User: The target is a response regulatory domain-containing protein from Sulfitobacter.

Target sequence: MTKIHVLLAEKDDLVTTDLAVELENSGLTVSAMTNSCVSALKMIDENSLDFALLNVELQDGASYPVAKRLKALGIPFVFFTSFEKSEIDLEFQDVPRLAKPQAPRLVADFVAGLLNSLAENPAHSAKTKGSEHWRLNPSS

Starting binder: ERWLENAARQLGLDPDDFAPPSRTPAPYRARDDDIYYLVFYRDPDGTERAQFFDEDGNLLTEIELQ

The predicted pose of the binder on its target:
């Protein structure tokens, strides 16, 4: 098992604390937790991070300087935000987005599931062939 | 710029071993015996999605990965 170190940047301290607990309980390690761009940039420099979960808006403004730094370092990240895609700066509209509201436990379990599937299942040794018994997704 | 490939590389997957996402549901056992199914799905326009289902097959959430 590989430990996955996560930066959590979220404006509301109560939401941040609850989400950090759920991320830890899902098997991720929250190595950096903050509500500001200034602190997040410092933490990125001071920690070895594998992934980040960002709100688009933080206490000191939009998180775009943080997103730009993460892109430059090759650290994958997603937005967790109430902002619609069209409300996000054009440069970052291709960043995956989880829409608020969503239960912190579900967010944590989904993110952990996504990241662990990438870390634990190298595609070379066990190719999965498509089988057409799976029912269609109702939302598509 | 495929998010899945970048994330896999950052997490240690050899780029030469990366394979396309599968539509076959993969069980994911989470905390407290919760079982989810994670499905990678590509829309007709080429947009990739990761979808999270409960054990009864209900869609719980998804993310557009590009």
């Amino acid at each position: 098992m590989t430990k996955i170190h996560v930066l959590l940047a979220e404006k509301d301290d109560l939401v941040t604390t609850d989400l950090a607990v759920e991320l830890e309980n899902s098997g991720l390690t929250v190595s950096a937790m903050t509500n500001s761009c200034v602190s997040a940039l410092k933490m990125i420099d001071e920690n070895s991070l594998d992934f980040a979960l960002l709100n688009v808006e933080l206490q000191d403004g939009a998180s775009y300087p943080v997103a730009k730094r993460l892109k430059a370092l090759g650290i994958p990240f997603v937005f967790f935000t109430s902002f619609e895609k069209s409300e996000i700066d054009l440069e970052f509209q291709d960043v995956p987005r989880l829409a608020k509201p969503q239960a912190p436990r579900l967010v944590a379990d989904f993110v952990a599931g996504l990241l662990n599937s990438l870390a634990e299942n190298p595609a070379h040794s066990a190719k999965t062939k498509g089988s057409e018994h799976w029912r269609l997704n109702p939302s598509s | 710029e495929r998010w899945l490939e970048n994330a896999a590389r950052q997490l240690g997957l050899d780029p030469d071993d990366f394979a396309p996402p599968s539509r076959t549901p993969a069980p994911y056992r989470a905390r407290d015996d919760d079982i989810y199914y994670l499905v990678f799905y590509r829309d007709p326009d080429g947009t990739e999605r990761a979808q999270f289902f409960d054990e009864d097959g209900n869609l719980l959430t998804e993310i557009e990965l590009q």

Expert: None of these binders has been made or tested, so every structure and binding effect is a prediction.

User: What does the first step, L4I/E62A, do to the binder?

Expert: It is predicted to weaken binding sharply, so the starting design remains the running best. Binder L4, in the helix, rests against target L118, while E62, in strand 4, grazes target L98 and F110. The variant cannot be placed reliably, leaving the cause unclear.

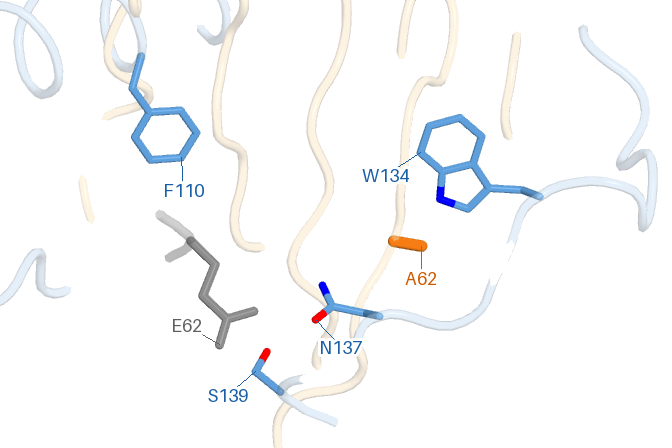
E62A overlaid on the earlier pose, with the old side chain gray, the new one orange and target F110, W134, N137 and S139 blue. Throughout, dashed lines are the polar contacts of just the one model drawn; the text counts only contacts that most of the models share.

User: What about L11A/L38F/F52M/T61I?

Expert: This is a far better predicted binder and becomes the running best. The pose shifts, and helix position 11 gives up target I4, D50 and L115. On the binder's strands, F38 adds target G113, I61 adds target Q102, and M52 loses target L106 and D109. All three still touch target F110. A more hydrophobic surface around that ring may help, though no mutation can be credited alone.

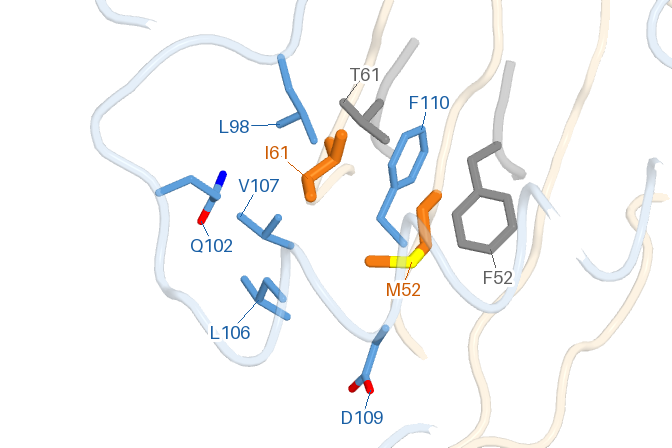
T61I and F52M beside target Q102, L106, D109 and F110.

User: And P21S/P25R?

Expert: Predicted binding is reduced, and the pair is dropped. Binder loop position 21 makes no lasting contact either way. In a shifted pose, R25 in strand 1 gains a hydrogen bond to target S117 and a salt bridge to target E120. Losing two backbone-stiffening prolines may outweigh those gains.

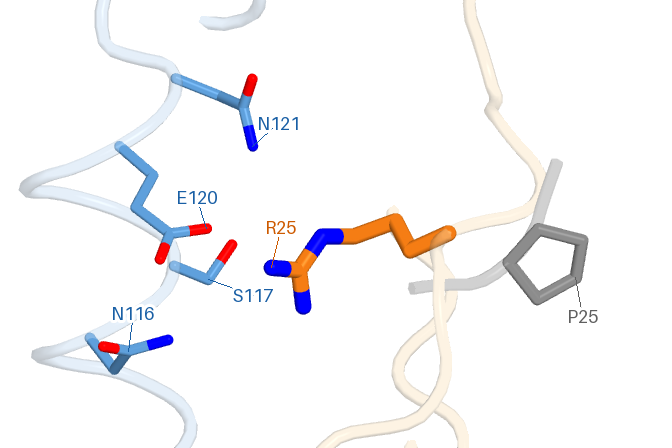
P25R near target S117 and E120, with the old binder overlaid on the new pose.

User: How does P20A/Q66N fare?

Expert: It outperforms the running best in silico and replaces it. Binder loop position 20 stays off the interface, while the shorter terminal N66 only brushes target Q93 and D94, where glutamine leaned on D94. These contacts do not explain the gain.

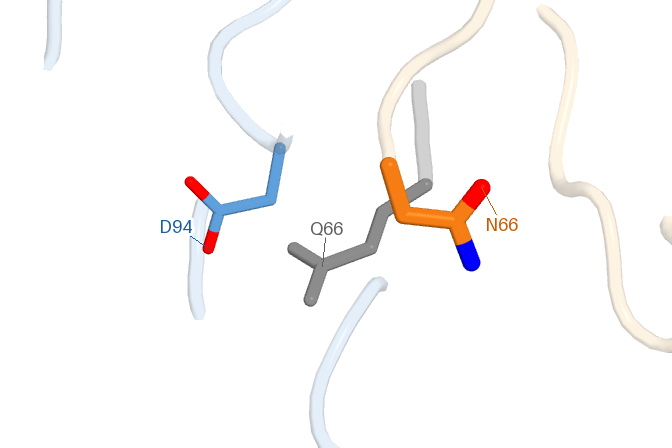
Q66N beside target D94.

User: What happens with L4I/P25R?

Expert: Predicted binding is improved, and both mutations carry forward. Neither position, in the helix or strand 1, holds a persistent target contact before or after, so the reason is unclear. Both mutations appeared in losing pairs, which suggests that their partners or the surrounding sequence matter.

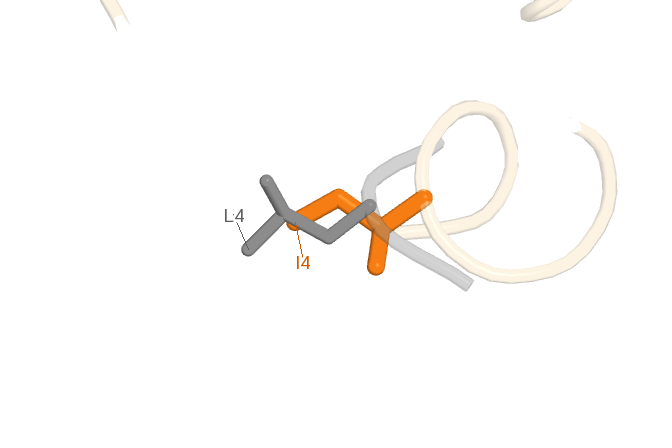
L4I, with no target residue near enough to draw.

User: What about D33G/I63L?

Expert: Predicted binding is essentially unchanged, so the running best stays. Binder position 33, in strand 2, is off the interface. In strand 4, L63 keeps isoleucine's contacts with target R97, L98 and F110 and adds V78 and P96, without evident benefit.

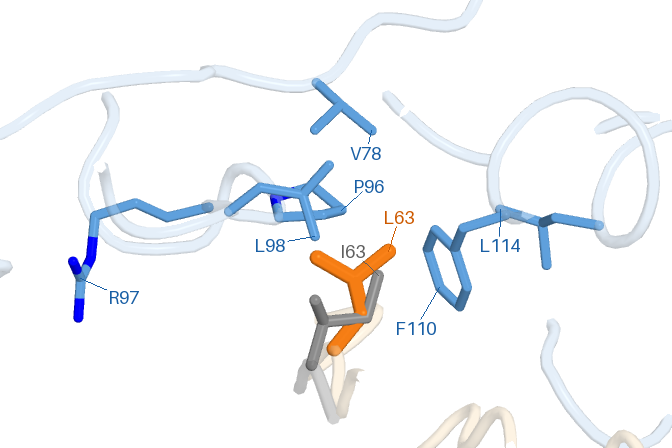
I63L among target V78, P96, R97, L98 and F110.

User: And P21S/I63L?

Expert: This is expected to be a much weaker binder and is set aside. L63 makes the same contacts as in the previous step, and binder F40 and E48 newly reach target W134. Suspicion falls on P21S, now in two losing variants. It makes no lasting contact, but the proline may hold its loop in shape.

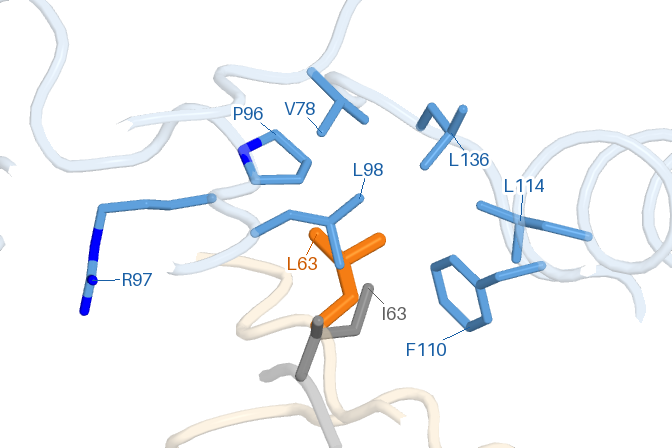
I63L with target V78, P96, L98, F110 and L136.

User: What does F40M/A50L/I63M/L65A do?

Expert: It underperforms badly in silico and is not kept. Binder position 40, in strand 2, trades target L114 and S117 for W134, which the other three new side chains also touch. Binder F38 loses target L114 too. Although M63 reaches more of the target, that may not repay a looser hold on the target helix.

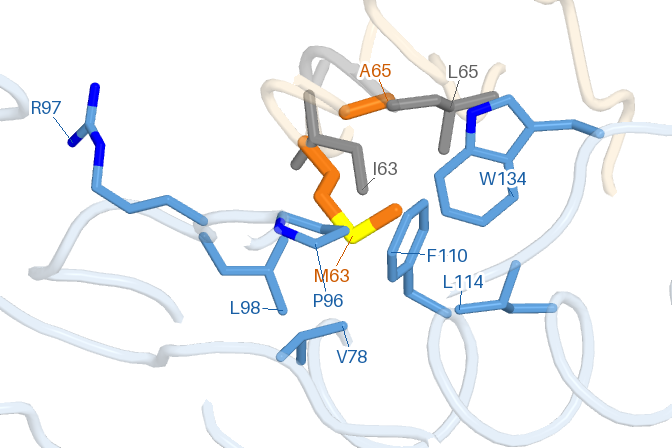
I63M and L65A near target P96, L98, F110 and W134.

User: How about E48I/N66Q?

Expert: Predicted binding is greatly reduced, so neither is adopted. Binder E48, in strand 3, loses its faint contact with target K127, terminal position 66 still skims target D94, and the pose shifts. A lost charge attraction could contribute, but such light contacts hardly explain the drop.

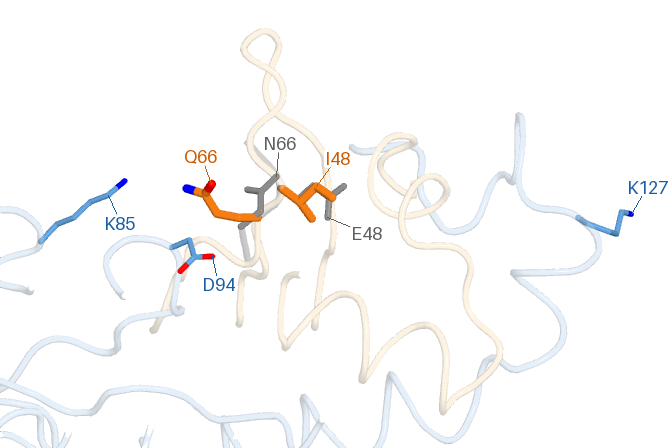
N66Q and E48I with target K85, D94 and K127.

User: What comes of F38I/I63V?

Expert: It is a far poorer predicted binder and is discarded. Binder F38, in strand 2, lies across target F110, G113 and L114, whereas I38 scarcely reaches the first two. Glycine leaves room on a helix surface that a broad ring probably fills better. V63 keeps the old contacts and adds target P96, so F38I looks the likelier cause, though it is not isolated.

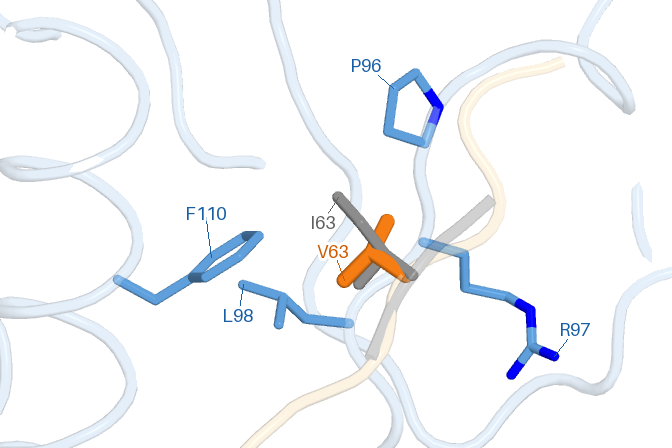
I63V beside target P96, R97, L98 and F110.

User: And R31N/D34V/I61L/E64W?

Expert: This step is predicted to weaken binding greatly, and the running best stands. Binder R31, in strand 1, forms salt bridges with target E22 and D109, while binder D32 and D34 pair with target R105. All of these vanish as the pose shifts. In strand 4, L61 adds target L98, and W64 exchanges a salt bridge to target K85 for packing and a backbone hydrogen bond with R97. The lost charge pairs plausibly dominate.

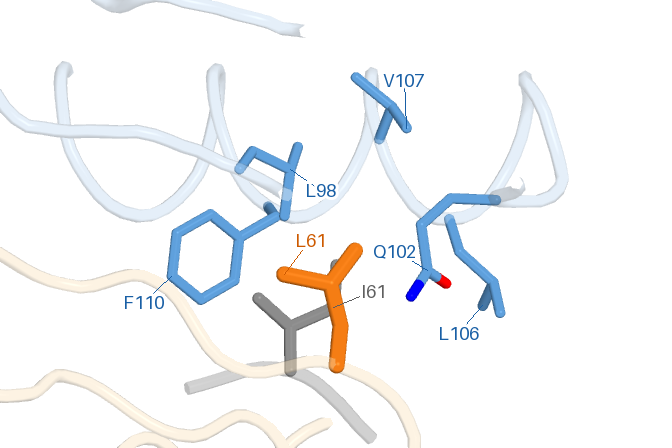
I61L among target L98, Q102, L106 and F110.

User: What about A30L/I63Q?

Expert: Predicted binding is much reduced, and both are left behind. L30, in strand 1, settles against target S26 and D109, and Q63 adds a hydrogen bond to the backbone of target R97. However, binder D32 loses target R105, and binder F38 loses target L114. Placing a polar amide against hydrophobic target L98 and F110 may also be costly.

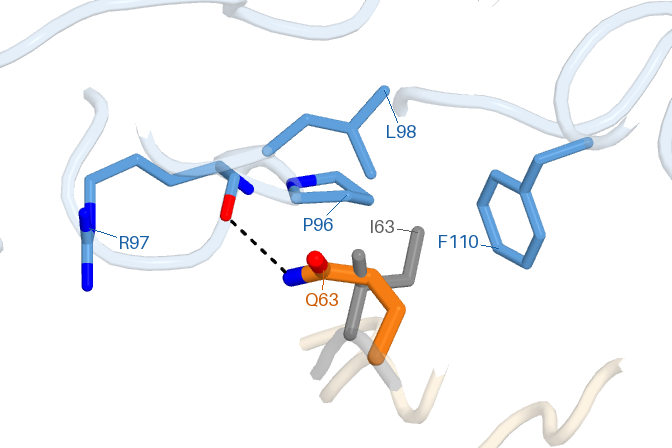
I63Q beside target P96, R97, L98 and F110.

User: How does E48V/N66D do?

Expert: It underperforms the running best by a wide margin in silico and is dropped. V48 loses the slight touch on target K127, while D66 puts a negative charge near target D94. Both could be electrostatically unfavorable, but these marginal contacts offer no firm explanation.

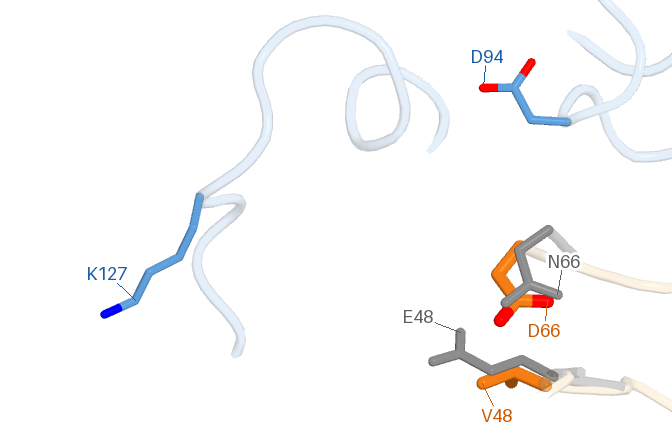
E48V and N66D with target D94 and K127.

User: What does R31H/F40R/A50S/M52F give?

Expert: A much poorer predicted binder, which is not kept. It removes the arginine bridging target E22 and D109, puts a charge where binder F40 meets target L114, and alters two strand 3 residues near target F110. No dependable binding arrangement emerges, so any of these could be responsible.

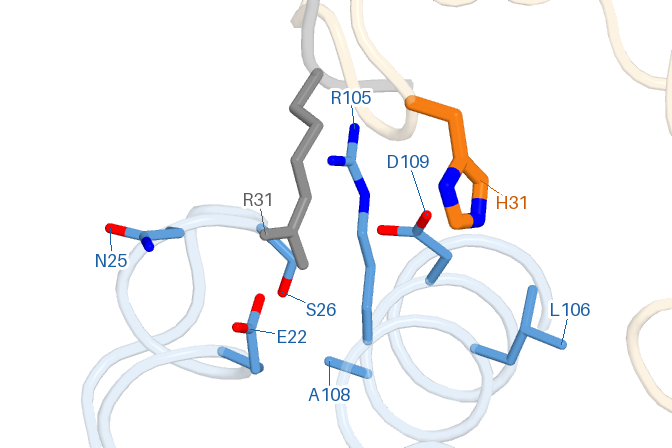
R31H overlaid on the earlier pose, near target E22, N25, R105 and D109.

User: And R31F/E48I/A50M/I61V?

Expert: This is expected to be a far weaker binder, so nothing carries forward. Its placement is too uncertain to assign new contacts. Phenylalanine cannot replace binder R31's salt bridges, and valine offers less bulk than I61 against target L106 and F110, though the strand 3 mutations may also matter.

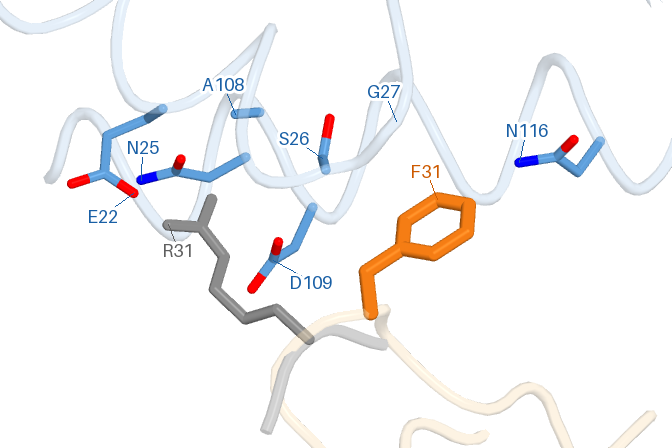
R31F with target E22, N25, S26 and D109.

User: What about Y36L/E48F?

Expert: The pair is predicted to weaken binding severely and is rejected. In strand 2, L36 still touches target D109 but lacks the hydroxyl that hydrogen-bonds to it. F48 loses the light contact with target K127. The pose shifts, bringing binder W3 and I4 onto the target but breaking binder E64's salt bridge with target K85. Either mutation could be the cause.

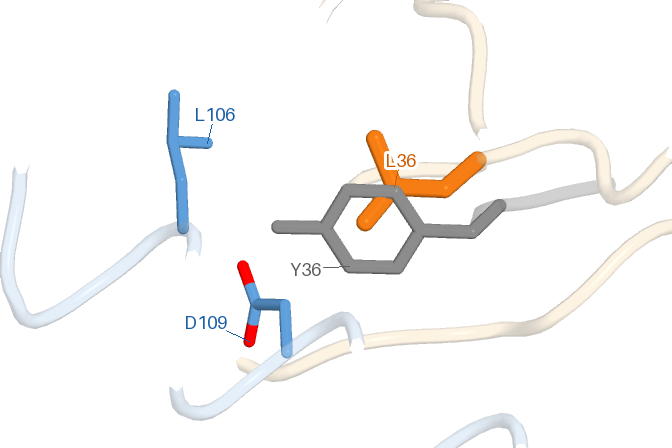
Y36L beside target L106 and D109.

User: How does R31Y/M52I/L65I/N66H fare?

Expert: It underperforms heavily in silico and is not adopted. Tyrosine lacks binder R31's charge, and branched isoleucine may fit target F110 less well than flexible M52. Binder loop positions 65 and 66 had only glancing contacts. With no trustworthy pose for the variant, these explanations remain tentative.

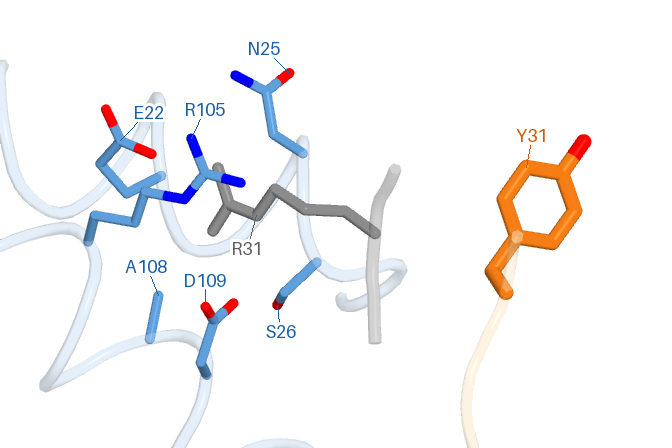
R31Y overlaid on the earlier pose, near target E22, N25, R105 and D109.

User: Which design is best overall, and what does this target want?

Expert: The best carries L4I/L11A/P20A/P25R/L38F/F52M/T61I/Q66N. It is a far better predicted binder than the start, with a confidently modelled interface.

Final binder: ERWIENAARQAGLDPDDFAAPSRTRAPYRARDDDIYYFVFYRDPDGTERAQMFDEDGNLLIEIELN

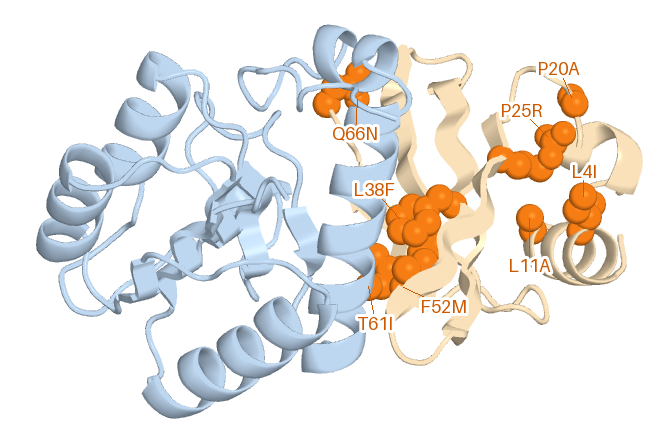
The final complex, with the target pale blue, the binder pale orange and side chains that differ from the start as orange spheres.

The predictions favor a hydrophobic sheet face around target F110, built from aromatic F38, flexible M52 and aliphatic I61 and I63, with leucine apparently tolerated at 63. The binder's Y28 and F40 rings extend that cover along the target helix from A112 to S117.

They also favor complementary polar partners: binder R31 for target E22 and D109, binder D32 and D34 for target R105, binder Y36 for target D109, and binder E64 for target K85.

They argue against replacing binder R31, trading away the rings at 36, 38 or 40, or putting glutamine at 63. Binder P21 and E48 also seem worth keeping despite little or no contact. Because every step combines mutations, these preferences are inferences, and added contacts alone do not assure better predicted binding.